# Substitutions in a minibinder against a D14 homolog

The target was a probable strigolactone esterase D14 homolog from Pentapetalae, and the starting design was an 87-residue minibinder.

Target sequence: MVQSLLEALNVRVVGSGEKVLVLAHGVGTDQSAWQRILPYFVRDHRVVLYDLVCAGSVNPDYFDFRRYTSLDAFVDDLLAILDALRLGRCTYVGHSVSASIGILASIRRPDLFAKLILIGASPRFLNDKNYHGGFADGEIDTVFAAMEANYAAWVSGSRALG

Starting design: GFKGGITVIIIDEDGIPFPMPMELAQKFIPIFLTDDLDAKLRDLKLFKKEAKKFLKKAEDKEDKKRYRELLKSIDKKIKKVKEKMAQ

Modelled complex:
């Protein structure tokens, strides 16, 4: 079951070192979105890449519409991957929907996450879950409200993350 | 939010959040990821000066408020790093 999930979601672990970095892509792409930044990390990180079940690179038979009715199922997938890999606490980088997935995952399993880098995350979602990672309730809304939009520009313009 | 750009929120091991525009995030992330506490402290102080420049250049009232909150988070992180160095 767990081995099947790692294969289904195209999980890859590349690089070496003690530090663990998880890169989670956003809507409309797959793990290939991270290719430009990998060289900066693979020498001192074990980098975990995977595809969301909704990615075009995943066999559509795995996308069970009865199960994927909320972010909870996507969170379950991420946590199952991390539990199977047993790499210790990670730095998690999440873009767009994956920023939301990472926040939820870190609240459920704080033992698996050391640091978060959240790119274009929705501030409304954070407020709805009473997120308390040092933010005052209104500050997150201010930062996120205008910024969720430019994913394509970010991907084309990014040099490195983390 | 921050004018015309992507916002990045970075959250450290102590739960301190650092919201910033992508331009600052590209400078901050290497500092954030280092394990060398002496280098991190030095570079956080330099980054604080950079963030102050962004605050001074900002024309929008809401952006100024956001930069002031970022500066508060940087100060919290500097204190945490100093505490770890003293242990």
């Amino acid at each position: 079951m767990v081995q099947s999930l790692l294969e289904a979601l195209n999980v890859r672990v590349v690089g070496s070192g003690e530090k663990v970095l998880v890169l989670a892509h956003g809507v409309g792409t797959d793990q290939s979105a991270w290719q430009r930044i990998l060289p900066y990390f693979v020498r001192d990180h074990r980098v975990v890449l995977y595809d969301l079940v909704c990615a075009g690179s995943v066999n559509p038979d795995y996308f069970d519409f009865r199960r994927y009715t909320s972010l909870d199922a996507f969170v379950d997938d991420l946590l199952a991957i991390l539990d199977a890999l047993r790499l210790g606490r990670c730095t998690y980088v999440g873009h767009s929907v994956s920023a939301s997935i990472g926040i939820l995952a870190s609240i459920r399993r704080p033992d698996l996450f050391a640091k978060l880098i959240l790119i274009g995350a929705s501030p409304r979602f954070l407020n709805d879950k009473n997120y308390h990672g040092g933010f005052a309730d209104g500050e997150i809304d201010t930062v996120f409200a205008a910024m969720e939009a430019n994913y394509a520009a970010w991907v084309s313009g990014s040099r490195a993350l983390g | 939010g921050f004018k015309g750009g992507i916002t990045v929120i970075i959250i450290d091991e102590d739960g301190i959040p650092f919201p910033m525009p992508m331009e600052l995030a590209q400078k901050f992330i290497p500092i954030f990821l280092t394990d060398d506490l002496d280098a991190k402290l030095r570079d956080l102080k330099l980054f604080k000066k950079e963030a102050k420049k962004f605050l001074k250049k900002a024309e929008d009232k809401e952006d100024k408020k956001r930069y002031r909150e970022l500066l508060k988070s940087i100060d919290k992180k500097i204190k945490k790093v100093k505490e770890k160095m003293a242990q």

The binder's first strand lay alongside a target strand, with Thr7, Ile9 and Ile11 forming backbone hydrogen bonds to target Gly120, Leu118 and Leu116, respectively. Binder Val8 and Ile10 rested against target Ile119 and Ile117. From the binder's first helix, Ile29, Phe32 and Leu33 covered a patch that included target Ile117, Lys115 and Phe41.

Every structure and outcome here was computed, and none was measured in a laboratory. Each round made substitutions in the baseline, the best binder up to that point.

## Round 1: p.Val8Tyr/p.Pro19Trp

The modelled interaction became much weaker, and the binder could no longer be placed reliably. Val8 had nestled against target Ile119, while Pro19, in the second strand, had no regular partner. Either large aromatic ring could have crowded the interface or disturbed the binder's sheet.

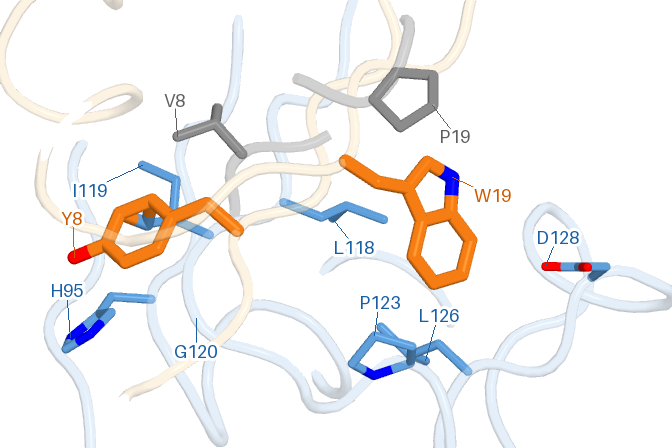
The p.Val8Tyr/p.Pro19Trp sites with old side chains in gray, new ones in orange and target residues, including Ile119 and Pro123, in blue. The close-ups each come from a single predicted structure, whose polar contacts are dashed; the discussion ignores those that don't recur across predictions.

## Round 2: p.Glu13Lys/p.Ile16Val

This pair greatly weakened the modelled interaction, leaving the binding position uncertain. Loop residue Glu13 had grazed target Ala114 and Lys115, and second-strand Ile16 had no lasting contact. A positive charge near that lysine may have been unfavorable, though it was not tested alone.

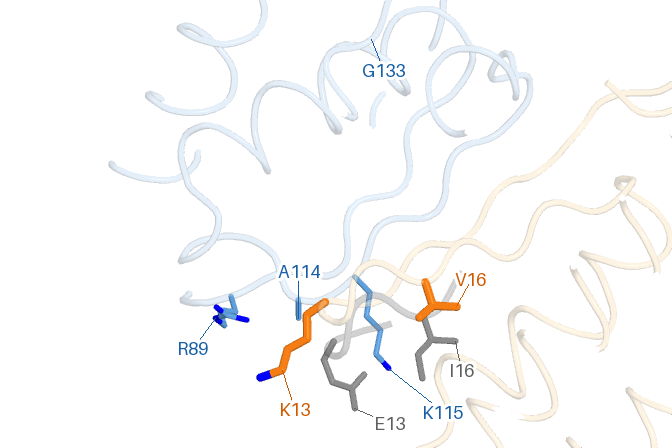
The p.Glu13Lys/p.Ile16Val sites with target Arg89, Ala114 and Lys115.

## Round 3: p.Pro19Ile/p.Gln26Glu

The modelled interaction grew stronger, and this variant became the baseline. Neither new residue held a steady target contact, and first-helix position 26 lost its slight touch on target Ala160. The binder shifted, settling Glu13 against target Lys115 while Phe32 lost its packing with Lys115 and Ile117. Isoleucine suits a strand better than proline, which lacks a backbone hydrogen-bond donor, but the contacts did not reveal which substitution helped.

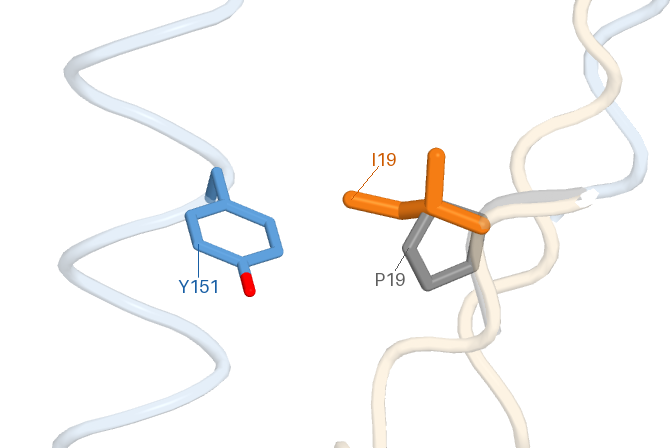
The p.Pro19Ile site with target Tyr151, the old binder overlaid on the new pose.

## Round 4: p.Ile11Leu/p.Leu33Ile

A much weaker modelled interaction followed, with no dependable placement. Ile11 had both bonded to and leaned on target Leu116. Leu33 had covered target Phe41 and Ile117 and made a backbone hydrogen bond to target Lys19. These swaps preserve size but move the branch point, which may matter because isoleucine favors strands and leucine favors helices.

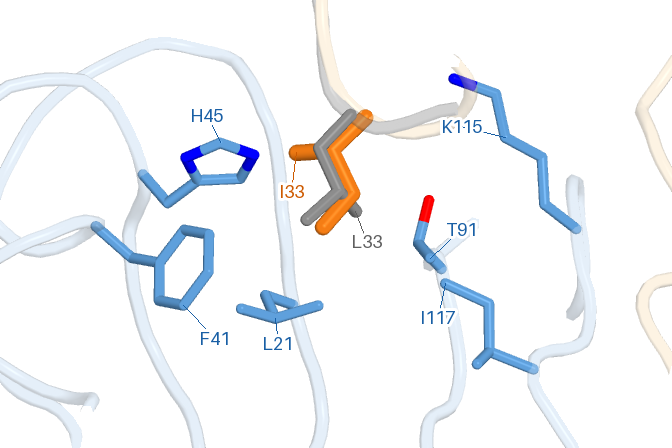
The p.Leu33Ile site with target Leu21, Phe41 and Ile117, overlaid on the earlier pose.

## Round 5: p.Thr7Arg/p.Asp12Tyr

The modelled interaction weakened sharply, and no clear docking arrangement remained. Thr7 had paired with target Gly120 at one end of the first strand, and Asp12 had brushed target Ala114 and Lys115 at the other. Larger side chains at either end might have obstructed backbone pairing.

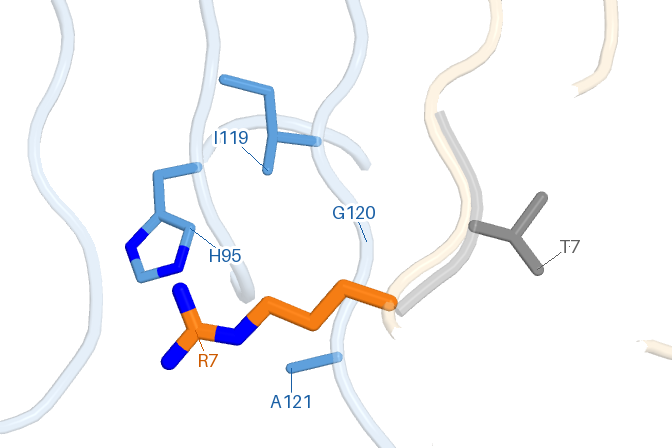
The p.Thr7Arg site with target His95, Gly120 and Ala121, overlaid on the earlier pose.

## Round 6: p.Gly15Gln/p.Leu33Val

These substitutions made the modelled interaction far weaker and the pose unreliable. Valine offers less reach than Leu33 had toward target Phe41 and Ile117 and, like isoleucine, is less suited to a helix. Gly15 had no steady target contact, but may have allowed the chain to turn into the second strand.

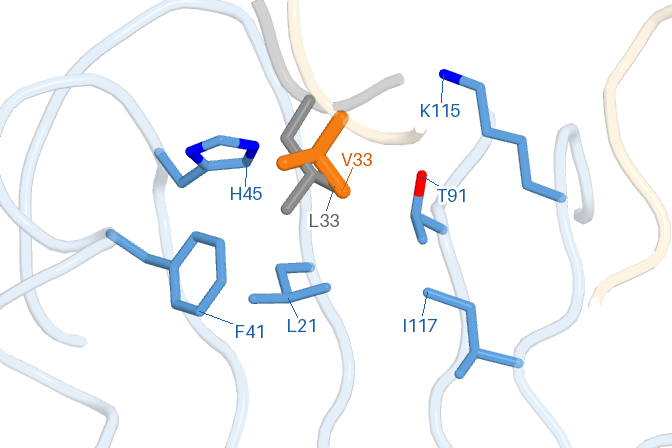
The p.Leu33Val site with target Phe41, Thr91 and Ile117.

## Round 7: p.Ile11Asp/p.Glu13Ala/p.Asp14Phe

The modelled interaction was much weaker. Asp11 lost isoleucine's hydrogen bonding and packing with target Leu116, and Ala13 gave up glutamate's packing with target Lys115. In the loop, Phe14 found target Tyr151, where aspartate had only skimmed target Arg159.

The strand pairing also slipped by one residue: binder Ile6 and Val8 took over the bonds to target Gly120 and Leu118 from Thr7 and Ile9. A charge facing the hydrophobic Leu116 may have encouraged that slip.

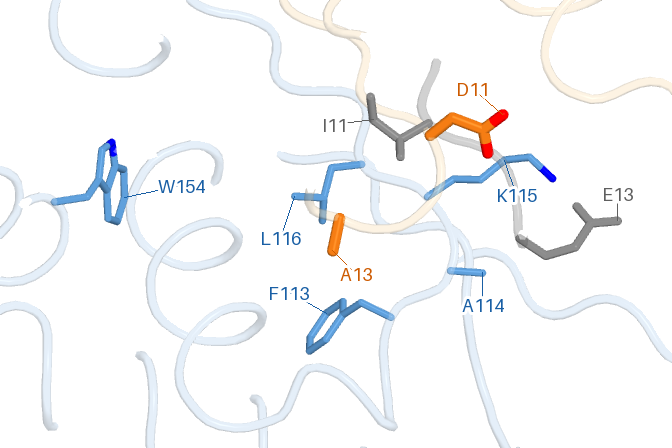
The p.Ile11Asp/p.Glu13Ala sites with target Ala114, Lys115 and Leu116.

## Round 8: p.Pro17Val/p.Lys57Glu

The modelled interaction strengthened, and both substitutions entered the baseline. Neither second-strand position 17 nor second-helix position 57 consistently touched the target before or after, so contacts did not explain the gain. Replacing proline may have made the sheet more regular, although the charge reversal could also have contributed.

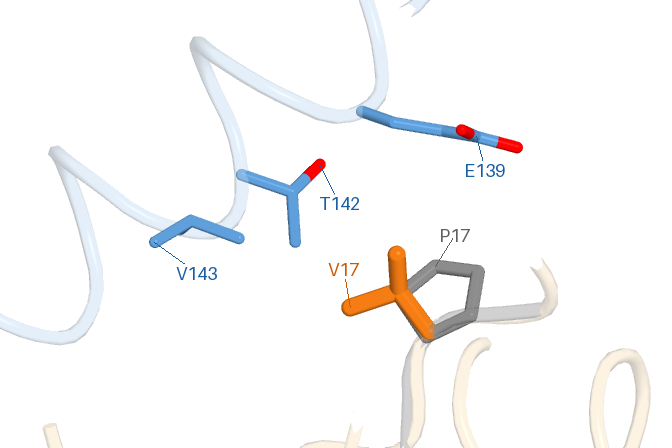
The p.Pro17Val site with target Glu139, Thr142 and Val143, the old binder overlaid on the new pose.

## Round 9: p.Val17Thr/p.Ala39Lys/p.Leu46Ile

A stronger modelled interaction made this the new baseline. Thr17, which keeps valine's strand-friendly branching, came lightly against target Leu126. Positions 39 and 46, in the second helix, still had no regular target partners.

Elsewhere, binder Phe32 regained its packing with target Lys115 and Ile117, and binder Asp35 met target Lys19. Glu13 lost its packing with Lys115, and the backbone bonds from Phe32 to Lys115 and Leu33 to Lys19 disappeared. The benefit was probably indirect and could not be assigned to one substitution.

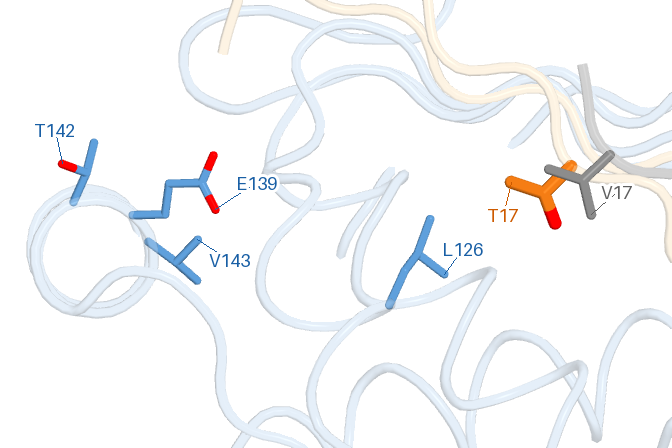
The p.Val17Thr site with target Leu126, Glu139, Thr142 and Val143.

## Round 10: p.Ile11Thr/p.Ile19Gln/p.Phe32Gly

The modelled interaction became far weaker, with no trustworthy pose. In the baseline, Ile11 lay against target Leu116, Ile19 now reached target Pro123, and Phe32 covered target Lys115 and Ile117. Making two of these side chains polar and removing the third probably cost too much hydrophobic surface.

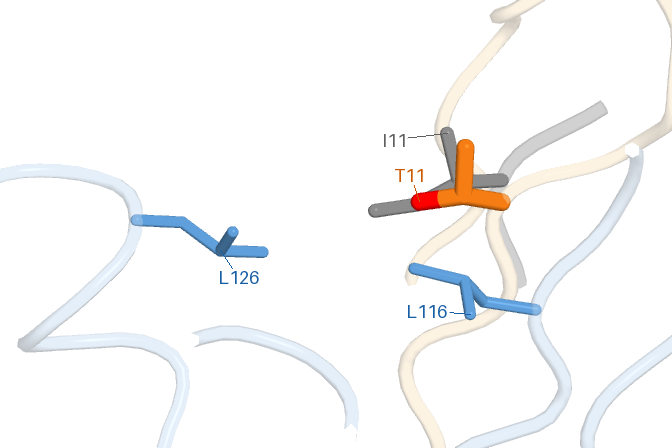
The p.Ile11Thr site with target Leu116 and Leu126, overlaid on the earlier pose.

## Round 11: p.Val8Trp/p.Ile11Phe

The result was a much weaker modelled interaction and an unresolved binding position. Aromatic rings replaced the compact first-strand side chains that had met target Ile119 and Leu116. As in round 1, bulk at position 8 was a plausible but unproven cause.

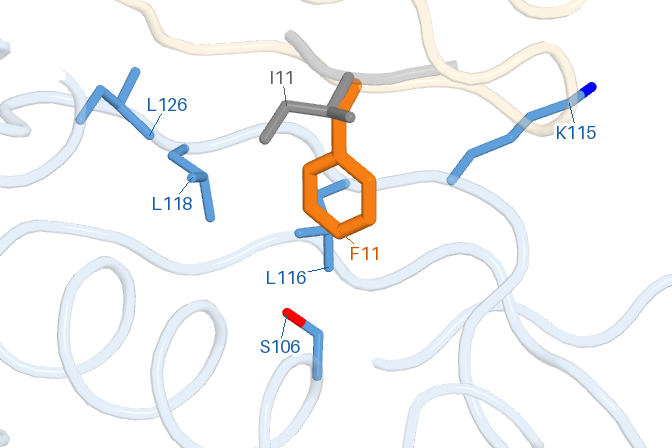
The p.Ile11Phe site with target Leu116, Leu118 and Leu126, overlaid on the earlier pose.

## Round 12: p.Val8Ile/p.Glu13Ile

Here the modelled interaction weakened greatly, and the binder's placement became uncertain. Val8 had fitted against target Ile119, and Glu13 had made a backbone hydrogen bond with target Ala114. Even one extra carbon at position 8 may have been too much, or the loop may have needed a polar, flexible residue.

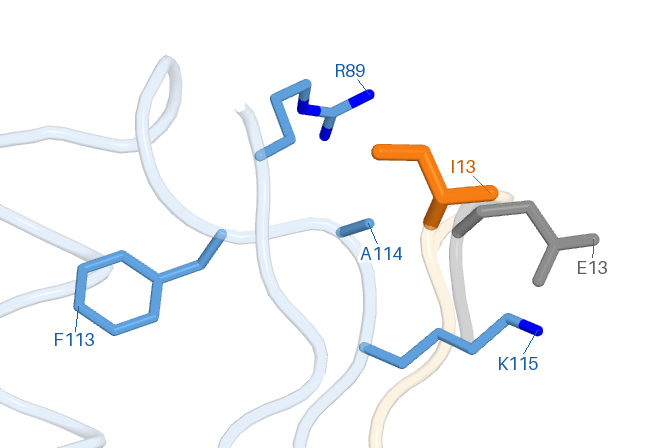
The p.Glu13Ile site with target Arg89, Ala114 and Lys115, overlaid on the earlier pose.

## Round 13: p.Ile6Val/p.Asp12Met/p.Arg66Ile

This combination left the modelled interaction much weaker, and the binder shifted. Loop position 6 exchanged faint contacts with target Ile119 and Gly120 for faint ones with Gly120 and Ser122. Met12 lost aspartate's slight touch on target Ala114 and Lys115. In the third helix, Ile66 no longer met target Pro123, perhaps because it lacks arginine's reach.

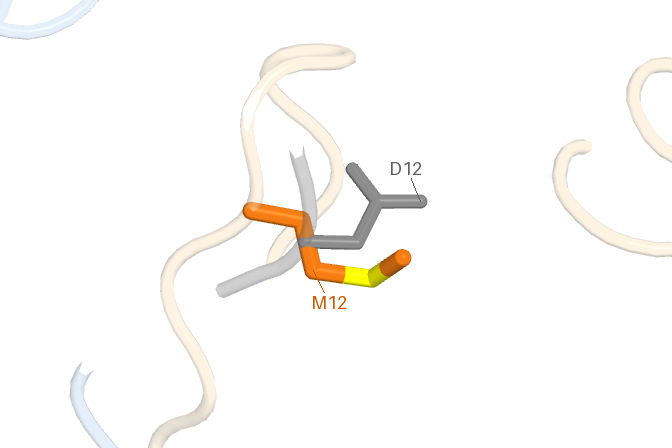
The p.Asp12Met site, the old binder overlaid on the new pose, with no target residue near enough to draw.

## Round 14: p.Ile19Arg/p.Phe32Leu/p.Arg66Asn

The modelled interaction was far weaker, and no reliable arrangement emerged. Ile19 and Arg66 had both leaned on target Pro123, so changing them together may have undermined that patch. Leucine also offers a smaller face than Phe32 had presented to target Lys115 and Ile117.

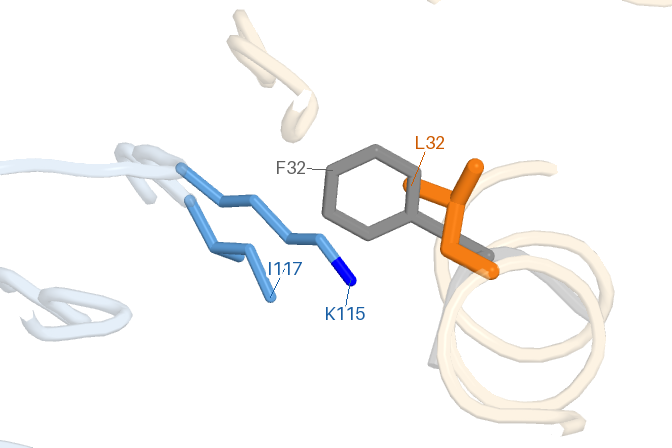
The p.Phe32Leu site with target Lys115 and Ile117, overlaid on the earlier pose.

## Round 15: p.Ile11Trp/p.Arg66Asn

The modelled interaction got weaker. Trp11 kept both the backbone bond and the packing with target Leu116, so a large ring could be accommodated there. The shorter Asn66 lost contact with target Pro123, a possible source of the decline. Because this variant still docked, Asn66 alone probably did not explain the lost pose in round 14.

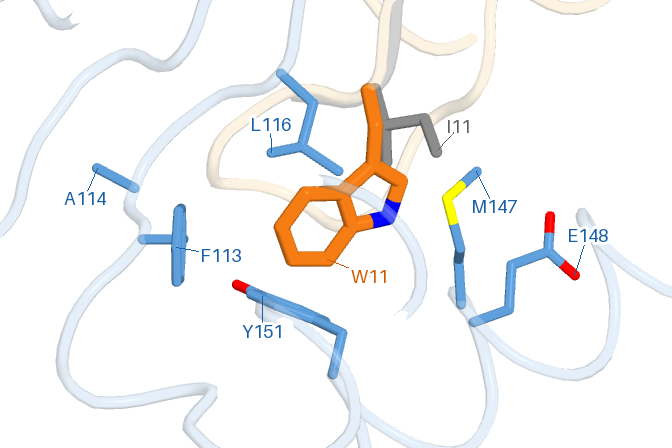
The p.Ile11Trp site with target Leu116, Met147 and Tyr151, the old binder overlaid on the new pose.

## Round 16: p.Ile9Val/p.Ile11Val/p.Ile29Met

A large weakening of the modelled interaction followed. Val9 and Val11 kept their bonds and packing with target Leu118 and Leu116, and Met29 still met target Ile117. However, Val9 lost isoleucine's contacts with target Ala121 and Leu126. The binder shifted, and Phe32 and Asp35 lost their packing with the target. Backbone pairing apparently could not compensate for reduced side-chain coverage.

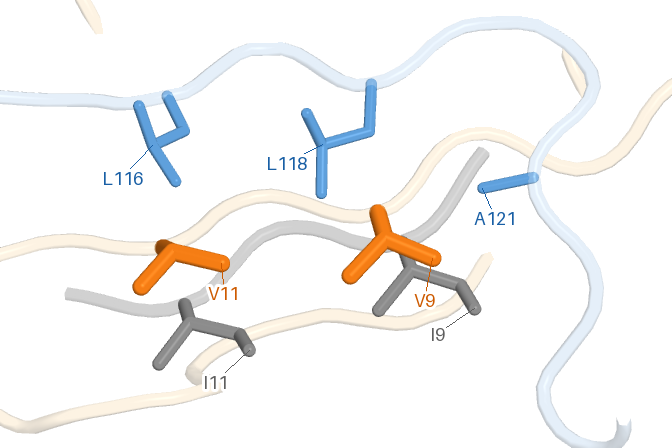
The p.Ile9Val/p.Ile11Val sites with target Leu116, Leu118 and Ala121, the old binder overlaid on the new pose.

## The final design

The best design came from round 9 and differed from the start by p.Pro17Thr/p.Pro19Ile/p.Gln26Glu/p.Ala39Lys/p.Leu46Ile/p.Lys57Glu. Its modelled interaction was much stronger than the starting design's, and its interface was confidently predicted.

Final design: GFKGGITVIIIDEDGITFIMPMELAEKFIPIFLTDDLDKKLRDLKIFKKEAKKFLKEAEDKEDKKRYRELLKSIDKKIKKVKEKMAQ

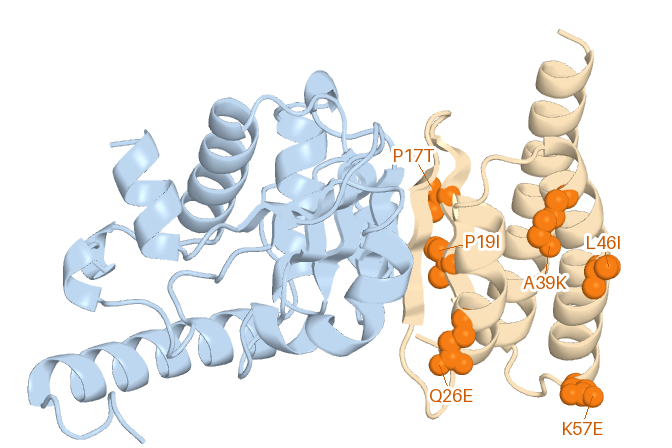
The final complex, with the target in pale blue, the binder in pale orange and side chains that differ from the start as orange spheres.

## What this target wants from a binder

The predictions favored a binder strand paired with the target's backbone from Ala114 to Ala121, through Thr7, Ile9, Ile11 and Glu13. Compact, branched hydrophobic side chains lined it: Val8 against target Ile119, Ile9 against Leu118, Ala121 and Leu126, Ile10 against Ile117, and Ile11 against Leu116.

Beside that strand, they favored hydrophobic cover for target Phe41, Ile117 and the stem of Lys115, supplied by binder Ile29, aromatic Phe32 and Leu33. Binder Thr7, Ile19 and the long Arg66 gathered around target Pro123. Binder Asp35 formed a salt bridge with target Lys19, while binder Lys40 remained near target Lys115, a possible repulsion that went untested.

The predicted gains all came from leaving the first strand alone, and each included a substitution in the second, where strand-friendly residues ultimately replaced two prolines. The predictions argued against enlarging Val8, replacing Ile11 or Glu13, trimming Ile9, Phe32 or Arg66, and putting isoleucine or valine at position 33. Since every round combined substitutions, these preferences for individual positions remain inferences.